# Redesigning a nanobody against the sporulation protein YabP

Target, YabP from Eubacteriales: MEEKVKKPHSLQLENRNGLKMTGVTDVEAFDEECVTVYTDYGCLSISGSALHIDELNIKNGVLQISGEVSALVYSSKKSKEKGFLKRVFGA

Starting nanobody: EVQLVESGGGLVQAGESLRLSCAASGSLDNLLYIGWYRQPPGKQREGVAAIKASGKLNYAESVKGRFAISKANAKNTVYLQMNSLRPEDTAVYYCKVEKTKASYWGQGTQVTVSS

Numbering runs sequentially along each chain, without an antibody scheme. Every structure and outcome here is computed, a model's prediction of binding with no measurement behind it.

The site has two parts. Target strands supply hydrophobic Val27, Phe30, Ile53 and Leu56, along with acidic Asp26, Glu28 and Asp54. A helical stretch supplies Phe84, Leu85, Arg87, Val88 and Phe89. The nanobody spans both: its Leu32 and Thr100 lie on the strands, its Tyr33, Ala50 and Asn58 meet the helix, and its Lys52 touches each.

All mutations are in the nanobody. Each design is compared with its parent, the best sequence up to that point.

## Lys52 to Arg, Lys56 to Arg

This pair of CDR2 mutations scores level with the parent and is not kept. Arg52 preserves the salt bridges to target Asp26 and Glu81 and adds one to Glu28, while Arg56 still pairs with Glu81. The acidic patch seems to accept either cation, and the extra bridge brings no evident benefit.

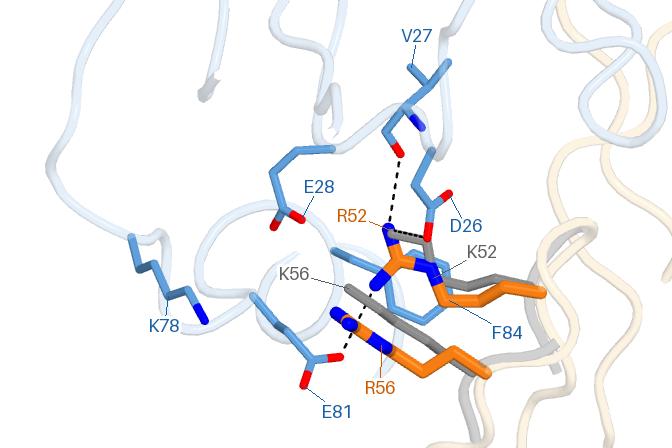
Lys52 to Arg and Lys56 to Arg near target Asp26, Glu28 and Glu81, with old side chains gray, new ones orange and target residues blue. Here and below, any dashes link polar atoms that lie close in one sampled model; the text goes by what most predictions agree on, which may be fewer bonds.

## Leu31 to Ile, Ala50 to Tyr, Ala53 to Met, Tyr59 to Phe

Together these are predicted to diminish binding sharply, and the model cannot place the nanobody reliably. In the parent, Leu31 and Tyr59 only graze the target, whereas Ala50 sits against target Phe84 and Ala53 against Ile58. Enlarging those alanines may crowd the interface.

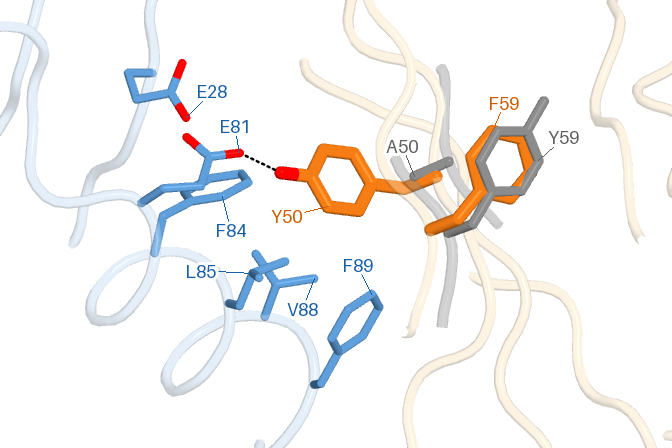
Ala50 to Tyr and Tyr59 to Phe, with target Phe84, Val88 and Phe89.

## Leu32 to Lys, Ala53 to Arg

The design scores far below the parent, with no trustworthy pose. Leu32, in CDR1, rests on target Val27, Phe30 and Leu56, and Ala53 on Ile58. Both mutations bring a charge to nonpolar surface, where shedding water would be costly, so either could be responsible.

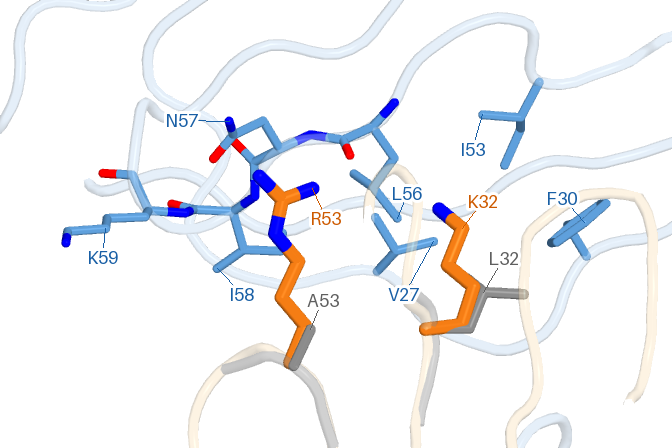
Leu32 to Lys and Ala53 to Arg, overlaid on the parent's pose near target Phe30, Leu56 and Ile58.

## Lys52 to Arg, Glu98 to Tyr

Here the modelled interaction gets weaker. Tyr98, in CDR3, trades the salt bridge to target Arg87 for contact with Phe30. Arg52 keeps its bridges to target Asp26 and Glu81 but leaves Phe84 and the Val27 backbone, and the nanobody's Ala50 and Ala60 lose their hold on the helix. Since Arg52 is tolerated in the first design, the loss of Glu98 is the likelier cause.

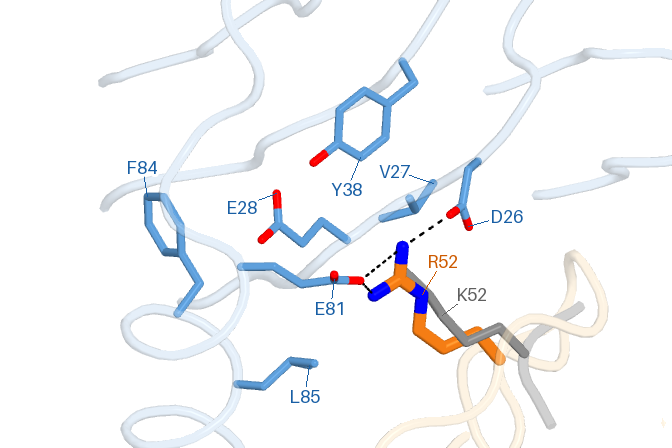
Lys52 to Arg, with target Asp26, Glu28, Glu81 and Phe84.

## Leu32 to Pro, Tyr33 to Asp, Glu98 to Leu, Thr100 to Leu

These mutations are expected to hurt badly, and no convincing complex emerges. They replace the side chains covering target Phe30, Phe84 and Val88, remove the partner of Arg87, and take away the threonine that hydrogen-bonds to the Ile53 backbone. With so much disturbed, no single culprit stands out.

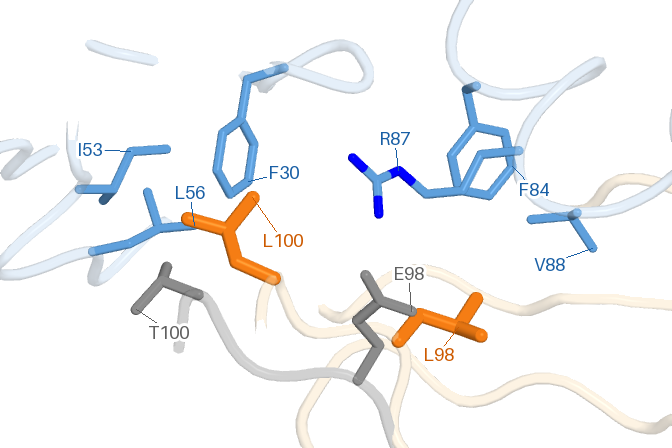
Thr100 to Leu and Glu98 to Leu, overlaid on the parent's pose beside target Ile53, Leu56 and Arg87.

## Leu31 to Phe, Thr100 to Ser

Predicted binding falls steeply with this pair, and the pose becomes uncertain. Serine keeps a hydroxyl but lacks the methyl group that probably helps Thr100 fit against target Ile53 and Leu56. Alternatively, a ring at the barely engaged position 31 may distort CDR1.

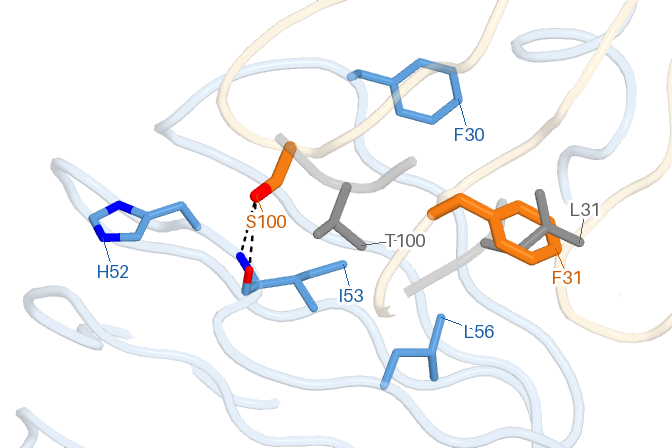
Thr100 to Ser and Leu31 to Phe, with target Phe30, Ile53 and Leu56.

## Leu31 to Ile, Tyr59 to Asp

The modelled interaction is essentially unchanged, so the parent stays. Ile31 brushes target Leu56 and Asp59 brushes Phe89, as their predecessors do, and nearby strand contacts shuffle a little. This tolerance points to the enlarged alanines as the trouble in the second design.

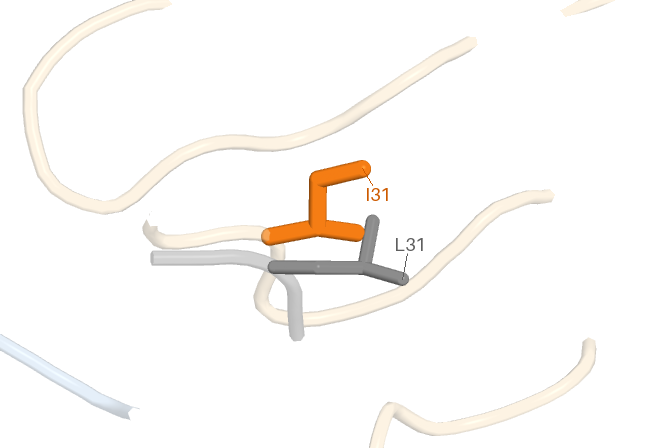
Leu31 to Ile, with no target residue near enough to draw.

## Asn30 to Tyr, Ala50 to Arg

This combination scores well below the parent, by a large margin, and has no dependable pose. The nanobody's Asn30 hydrogen-bonds to the backbone of target Leu56, an arrangement tyrosine could upset. Arginine at 50 also puts a long, charged chain where only a methyl group meets target Phe84.

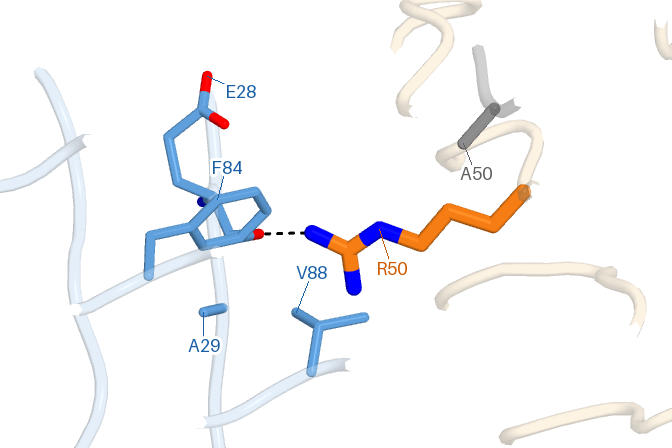
Ala50 to Arg, with target Glu28, Phe84 and Val88.

## Asn58 to Ala, Tyr59 to Leu

These CDR2 mutations are predicted to boost binding, and the design becomes the parent. Ala58 gives up target Leu85 but retains Phe84 and Phe89, while Leu59 remains peripheral. Elsewhere, the nanobody's Tyr33 gains contact with target Arg87, and its Ala50 with Val88. Removing a polar amide from this greasy face plausibly lets the helix settle closer, though neither mutation is tested alone.

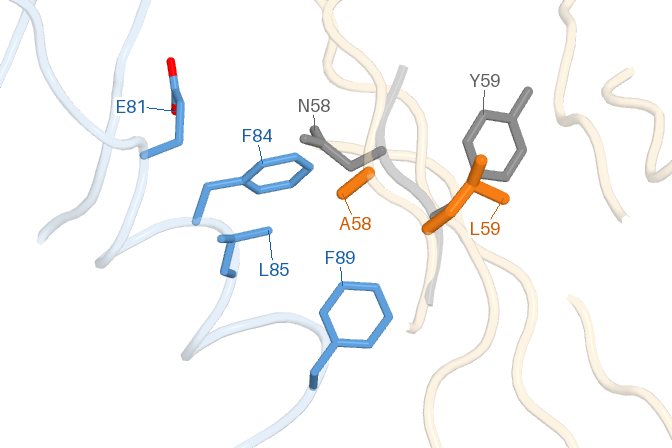
Asn58 to Ala and Tyr59 to Leu, with target Phe84, Leu85 and Phe89.

## Leu32 to Tyr, Ile34 to Thr, Lys52 to Arg, Leu59 to Met

The modelled interaction gets much stronger, and all four mutations carry forward. In the parent, Leu32 contacts target Phe30 and Leu56. Tyr32 keeps both, reaches Val27, Phe84 and Arg87, and hydrogen-bonds to the backbone of Val27 and Glu28. Tyrosine suits this junction of strand and helix, offering a ring for the hydrophobic surface and a hydroxyl for exposed backbone.

Thr34 makes no stable target contact, Arg52 repeats the lysine's interactions, and Met59 stays marginal. The nanobody's Lys56 loses a salt bridge that it makes to target Asp26 in the parent. Tyr32 is the most plausible source of the gain, although it is not isolated.

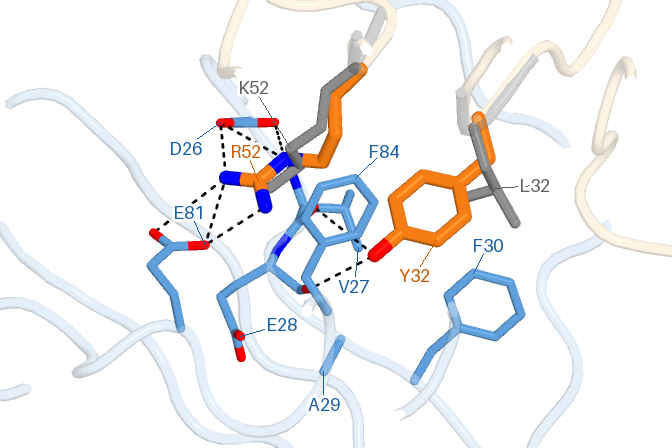
Lys52 to Arg and Leu32 to Tyr, with target Asp26, Val27, Glu28, Phe30 and Phe84.

## Arg52 to Gly, Ala58 to Thr

This design scores above the parent and replaces it. Glycine abandons the salt bridges to target Asp26 and Glu81 and the hydrogen bond to Val27, but the nanobody's Lys56 now pairs with Asp26, apparently taking over part of that role. Thr58 adds target Val88 to its contacts with Phe84 and Phe89, and framework Tyr37 gains a hydrogen bond to the Val88 backbone. A snugger fit on the helix may outweigh the lost charge.

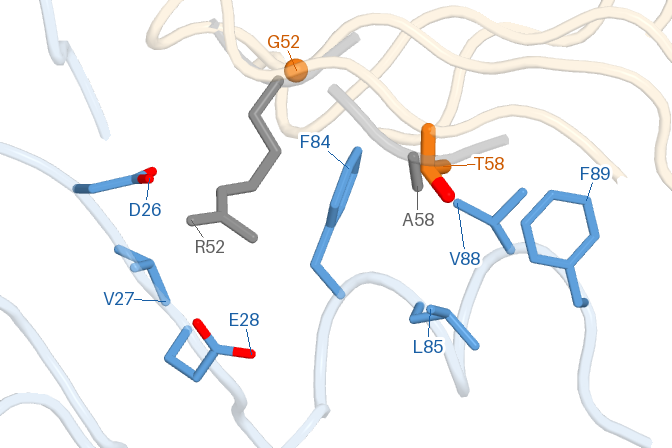
Ala58 to Thr and Arg52 to Gly, with target Asp26, Phe84, Val88 and Phe89.

## Tyr33 to Trp, Gly52 to Ala, Ser54 to Thr, Thr100 to Ile

The set is expected to hurt severely, and the model settles on no clear binding mode. Every side chain grows, including the one lying on target Phe84 and Val88 and the serine that hydrogen-bonds to Asp26. Isoleucine also lacks the hydroxyl that Thr100 can offer the target's Ile53 backbone. Crowding or lost hydrogen bonding could each account for the result.

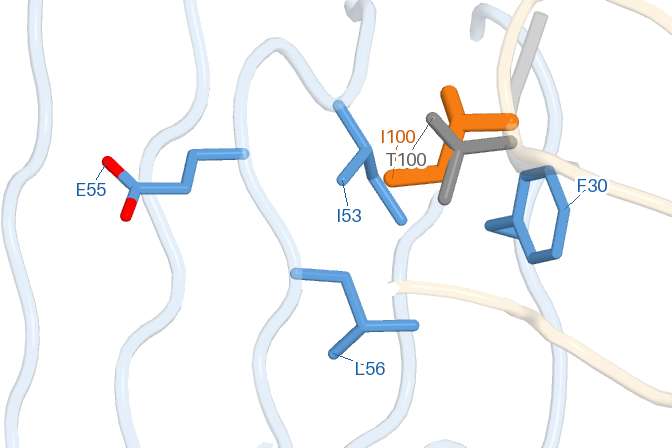
Thr100 to Ile, overlaid on the parent's pose near target Phe30, Ile53 and Leu56.

## Tyr32 to Leu, Gly52 to Met, Leu57 to Pro, Thr58 to His

The modelled interaction gets far weaker. Leu32 retreats to target Phe30, Ile53 and Leu56, losing the tyrosine's backbone hydrogen bonds and its reach to the helix. His58 touches target Phe84 and Leu85 but no longer Val88 or Phe89. Met52 leans on Phe84, and Pro57 makes no lasting contact. The result fits a real role for Tyr32 and Thr58, though proline could also deform CDR2.

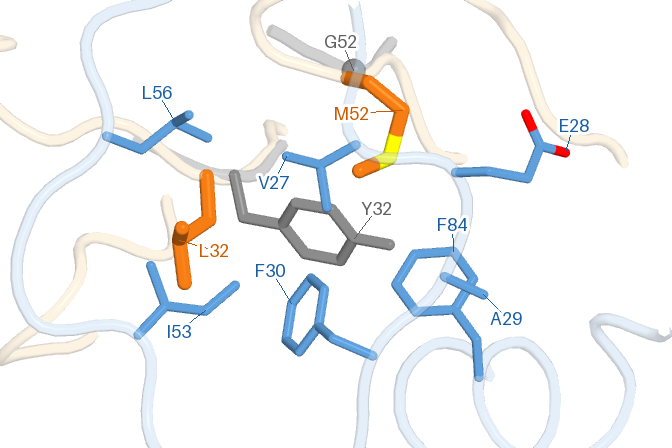
Tyr32 to Leu and Gly52 to Met, with target Val27, Glu28, Phe30 and Phe84.

## Tyr33 to Thr, Leu57 to Phe, Thr58 to Ser, Glu98 to Leu

These changes score far below the parent and leave the docking unresolved. Shrinking positions 33 and 58 would uncover target Phe84, Val88 and Phe89, and Leu98 cannot pair with Arg87. Position 57 hardly touches the target, so a weakened grip on the helix is the simplest reading.

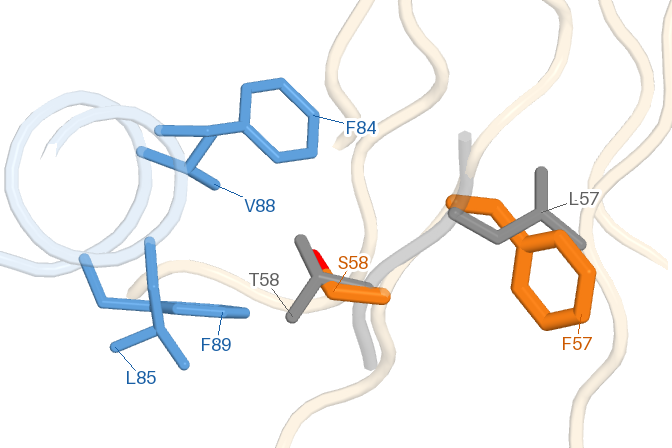
Thr58 to Ser and Leu57 to Phe, overlaid on the parent's pose beside target Phe84, Val88 and Phe89.

## Tyr33 to Asp, Ile51 to Pro

The two are predicted to diminish binding greatly, with no credible pose. Aspartate puts a charge where an aromatic ring covers target Phe84 and Val88. Ile51 makes little contact, but proline there could disrupt the strand leading into CDR2.

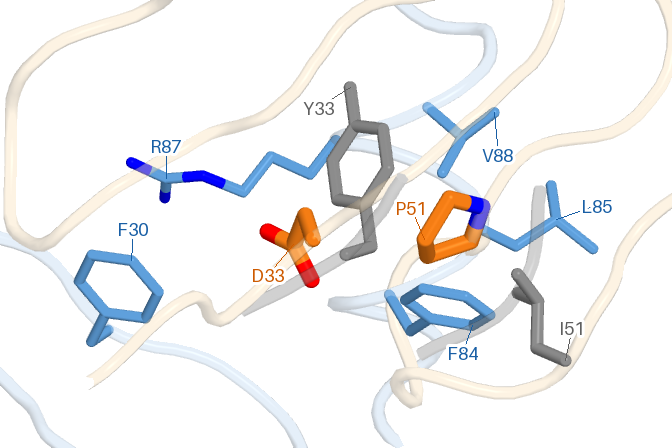
Tyr33 to Asp and Ile51 to Pro, overlaid on the parent's pose near target Phe84, Arg87 and Val88.

## Tyr33 to Phe, Lys56 to His

This design scores much lower than the parent. Phe33 keeps target Phe84 and Val88 and adds Arg87. His56 turns to target Glu81, giving up the lysine's salt bridge to Asp26 and its hydrogen bond to the Val27 backbone. With glycine at 52, no neighbouring cation can substitute, which probably explains the drop, though the missing Tyr33 hydroxyl may contribute.

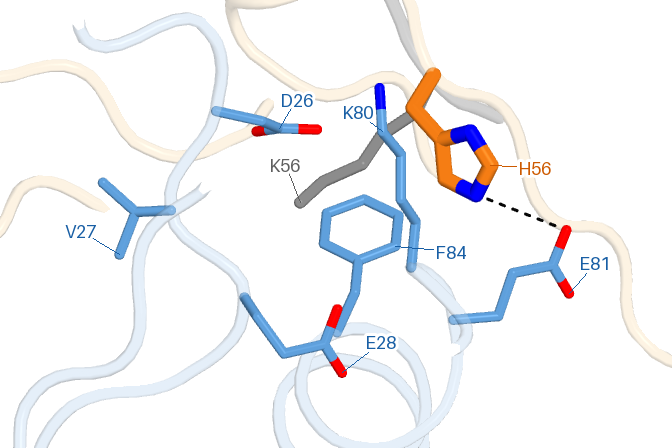
Lys56 to His, with target Asp26, Val27, Glu81 and Phe84.

## Leu31 to Ser, Ala53 to Leu

This pair is expected to hurt substantially, and the complex is poorly defined. Leucine may be too large for the spot where Ala53 meets target Ile58, echoing the designs with methionine and arginine there. Leu31 only skims target Leu56, so any cost of serine more likely lies in loop shape.

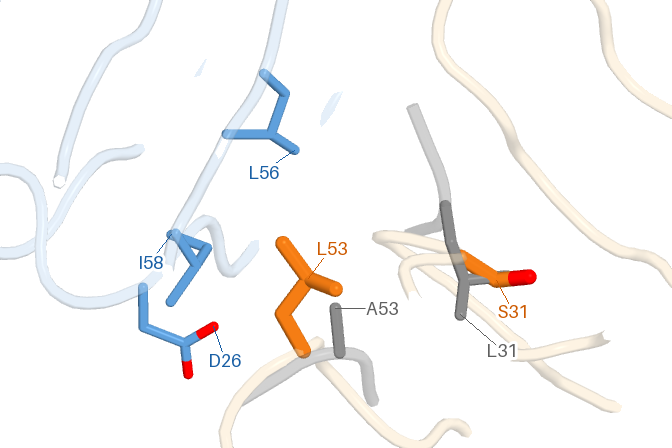
Ala53 to Leu and Leu31 to Ser, with target Asp26, Leu56 and Ile58.

## What YabP asks of a binder

The best design comes from the Arg52 to Gly and Ala58 to Thr step. It differs from the start by Tyr32, Thr34, Gly52, Thr58 and Met59, and scores far above it, with a confidently modelled interface.

Final nanobody: EVQLVESGGGLVQAGESLRLSCAASGSLDNLYYTGWYRQPPGKQREGVAAIGASGKLTMAESVKGRFAISKANAKNTVYLQMNSLRPEDTAVYYCKVEKTKASYWGQGTQVTVSS

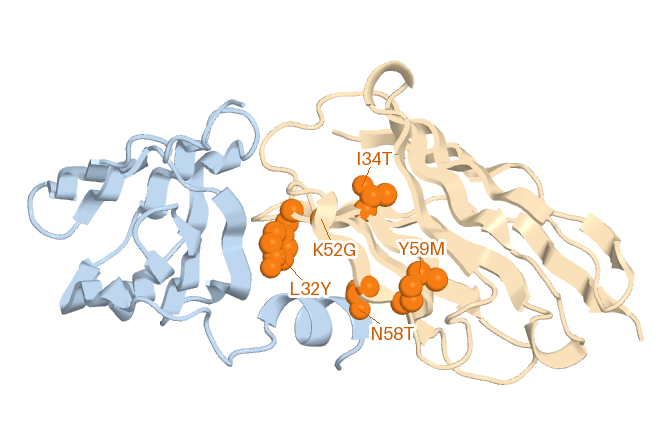
The final complex, with the target pale blue, the nanobody pale orange and side chains that differ from the start as orange spheres.

The predictions favor a binder that holds strands and helix together. At the centre, they favor tyrosine at 32, which spans target Phe30 and Phe84 while bonding to the Val27 and Glu28 backbone. The helix's Phe84, Val88 and Phe89 are best covered by the nanobody's Tyr33, its small Ala50 and a compact residue such as threonine at 58.

Around that core, the favored pattern is a cation for target Asp26, supplied by Lys56 when position 52 is glycine, with Ser54 alongside. The nanobody's Glu98 pairs with target Arg87 and its Lys101 with Asp54, while its Asn30 and Thr100 bond to strand backbone. Position 59 is permissive.

The predictions argue against bulk at 50 or 53, charge at 32 or 33, replacing Glu98 or Thr100, and leaving target Asp26 without a positive partner. These warnings all come from combined mutations, so they are firmer as a pattern than for any single residue.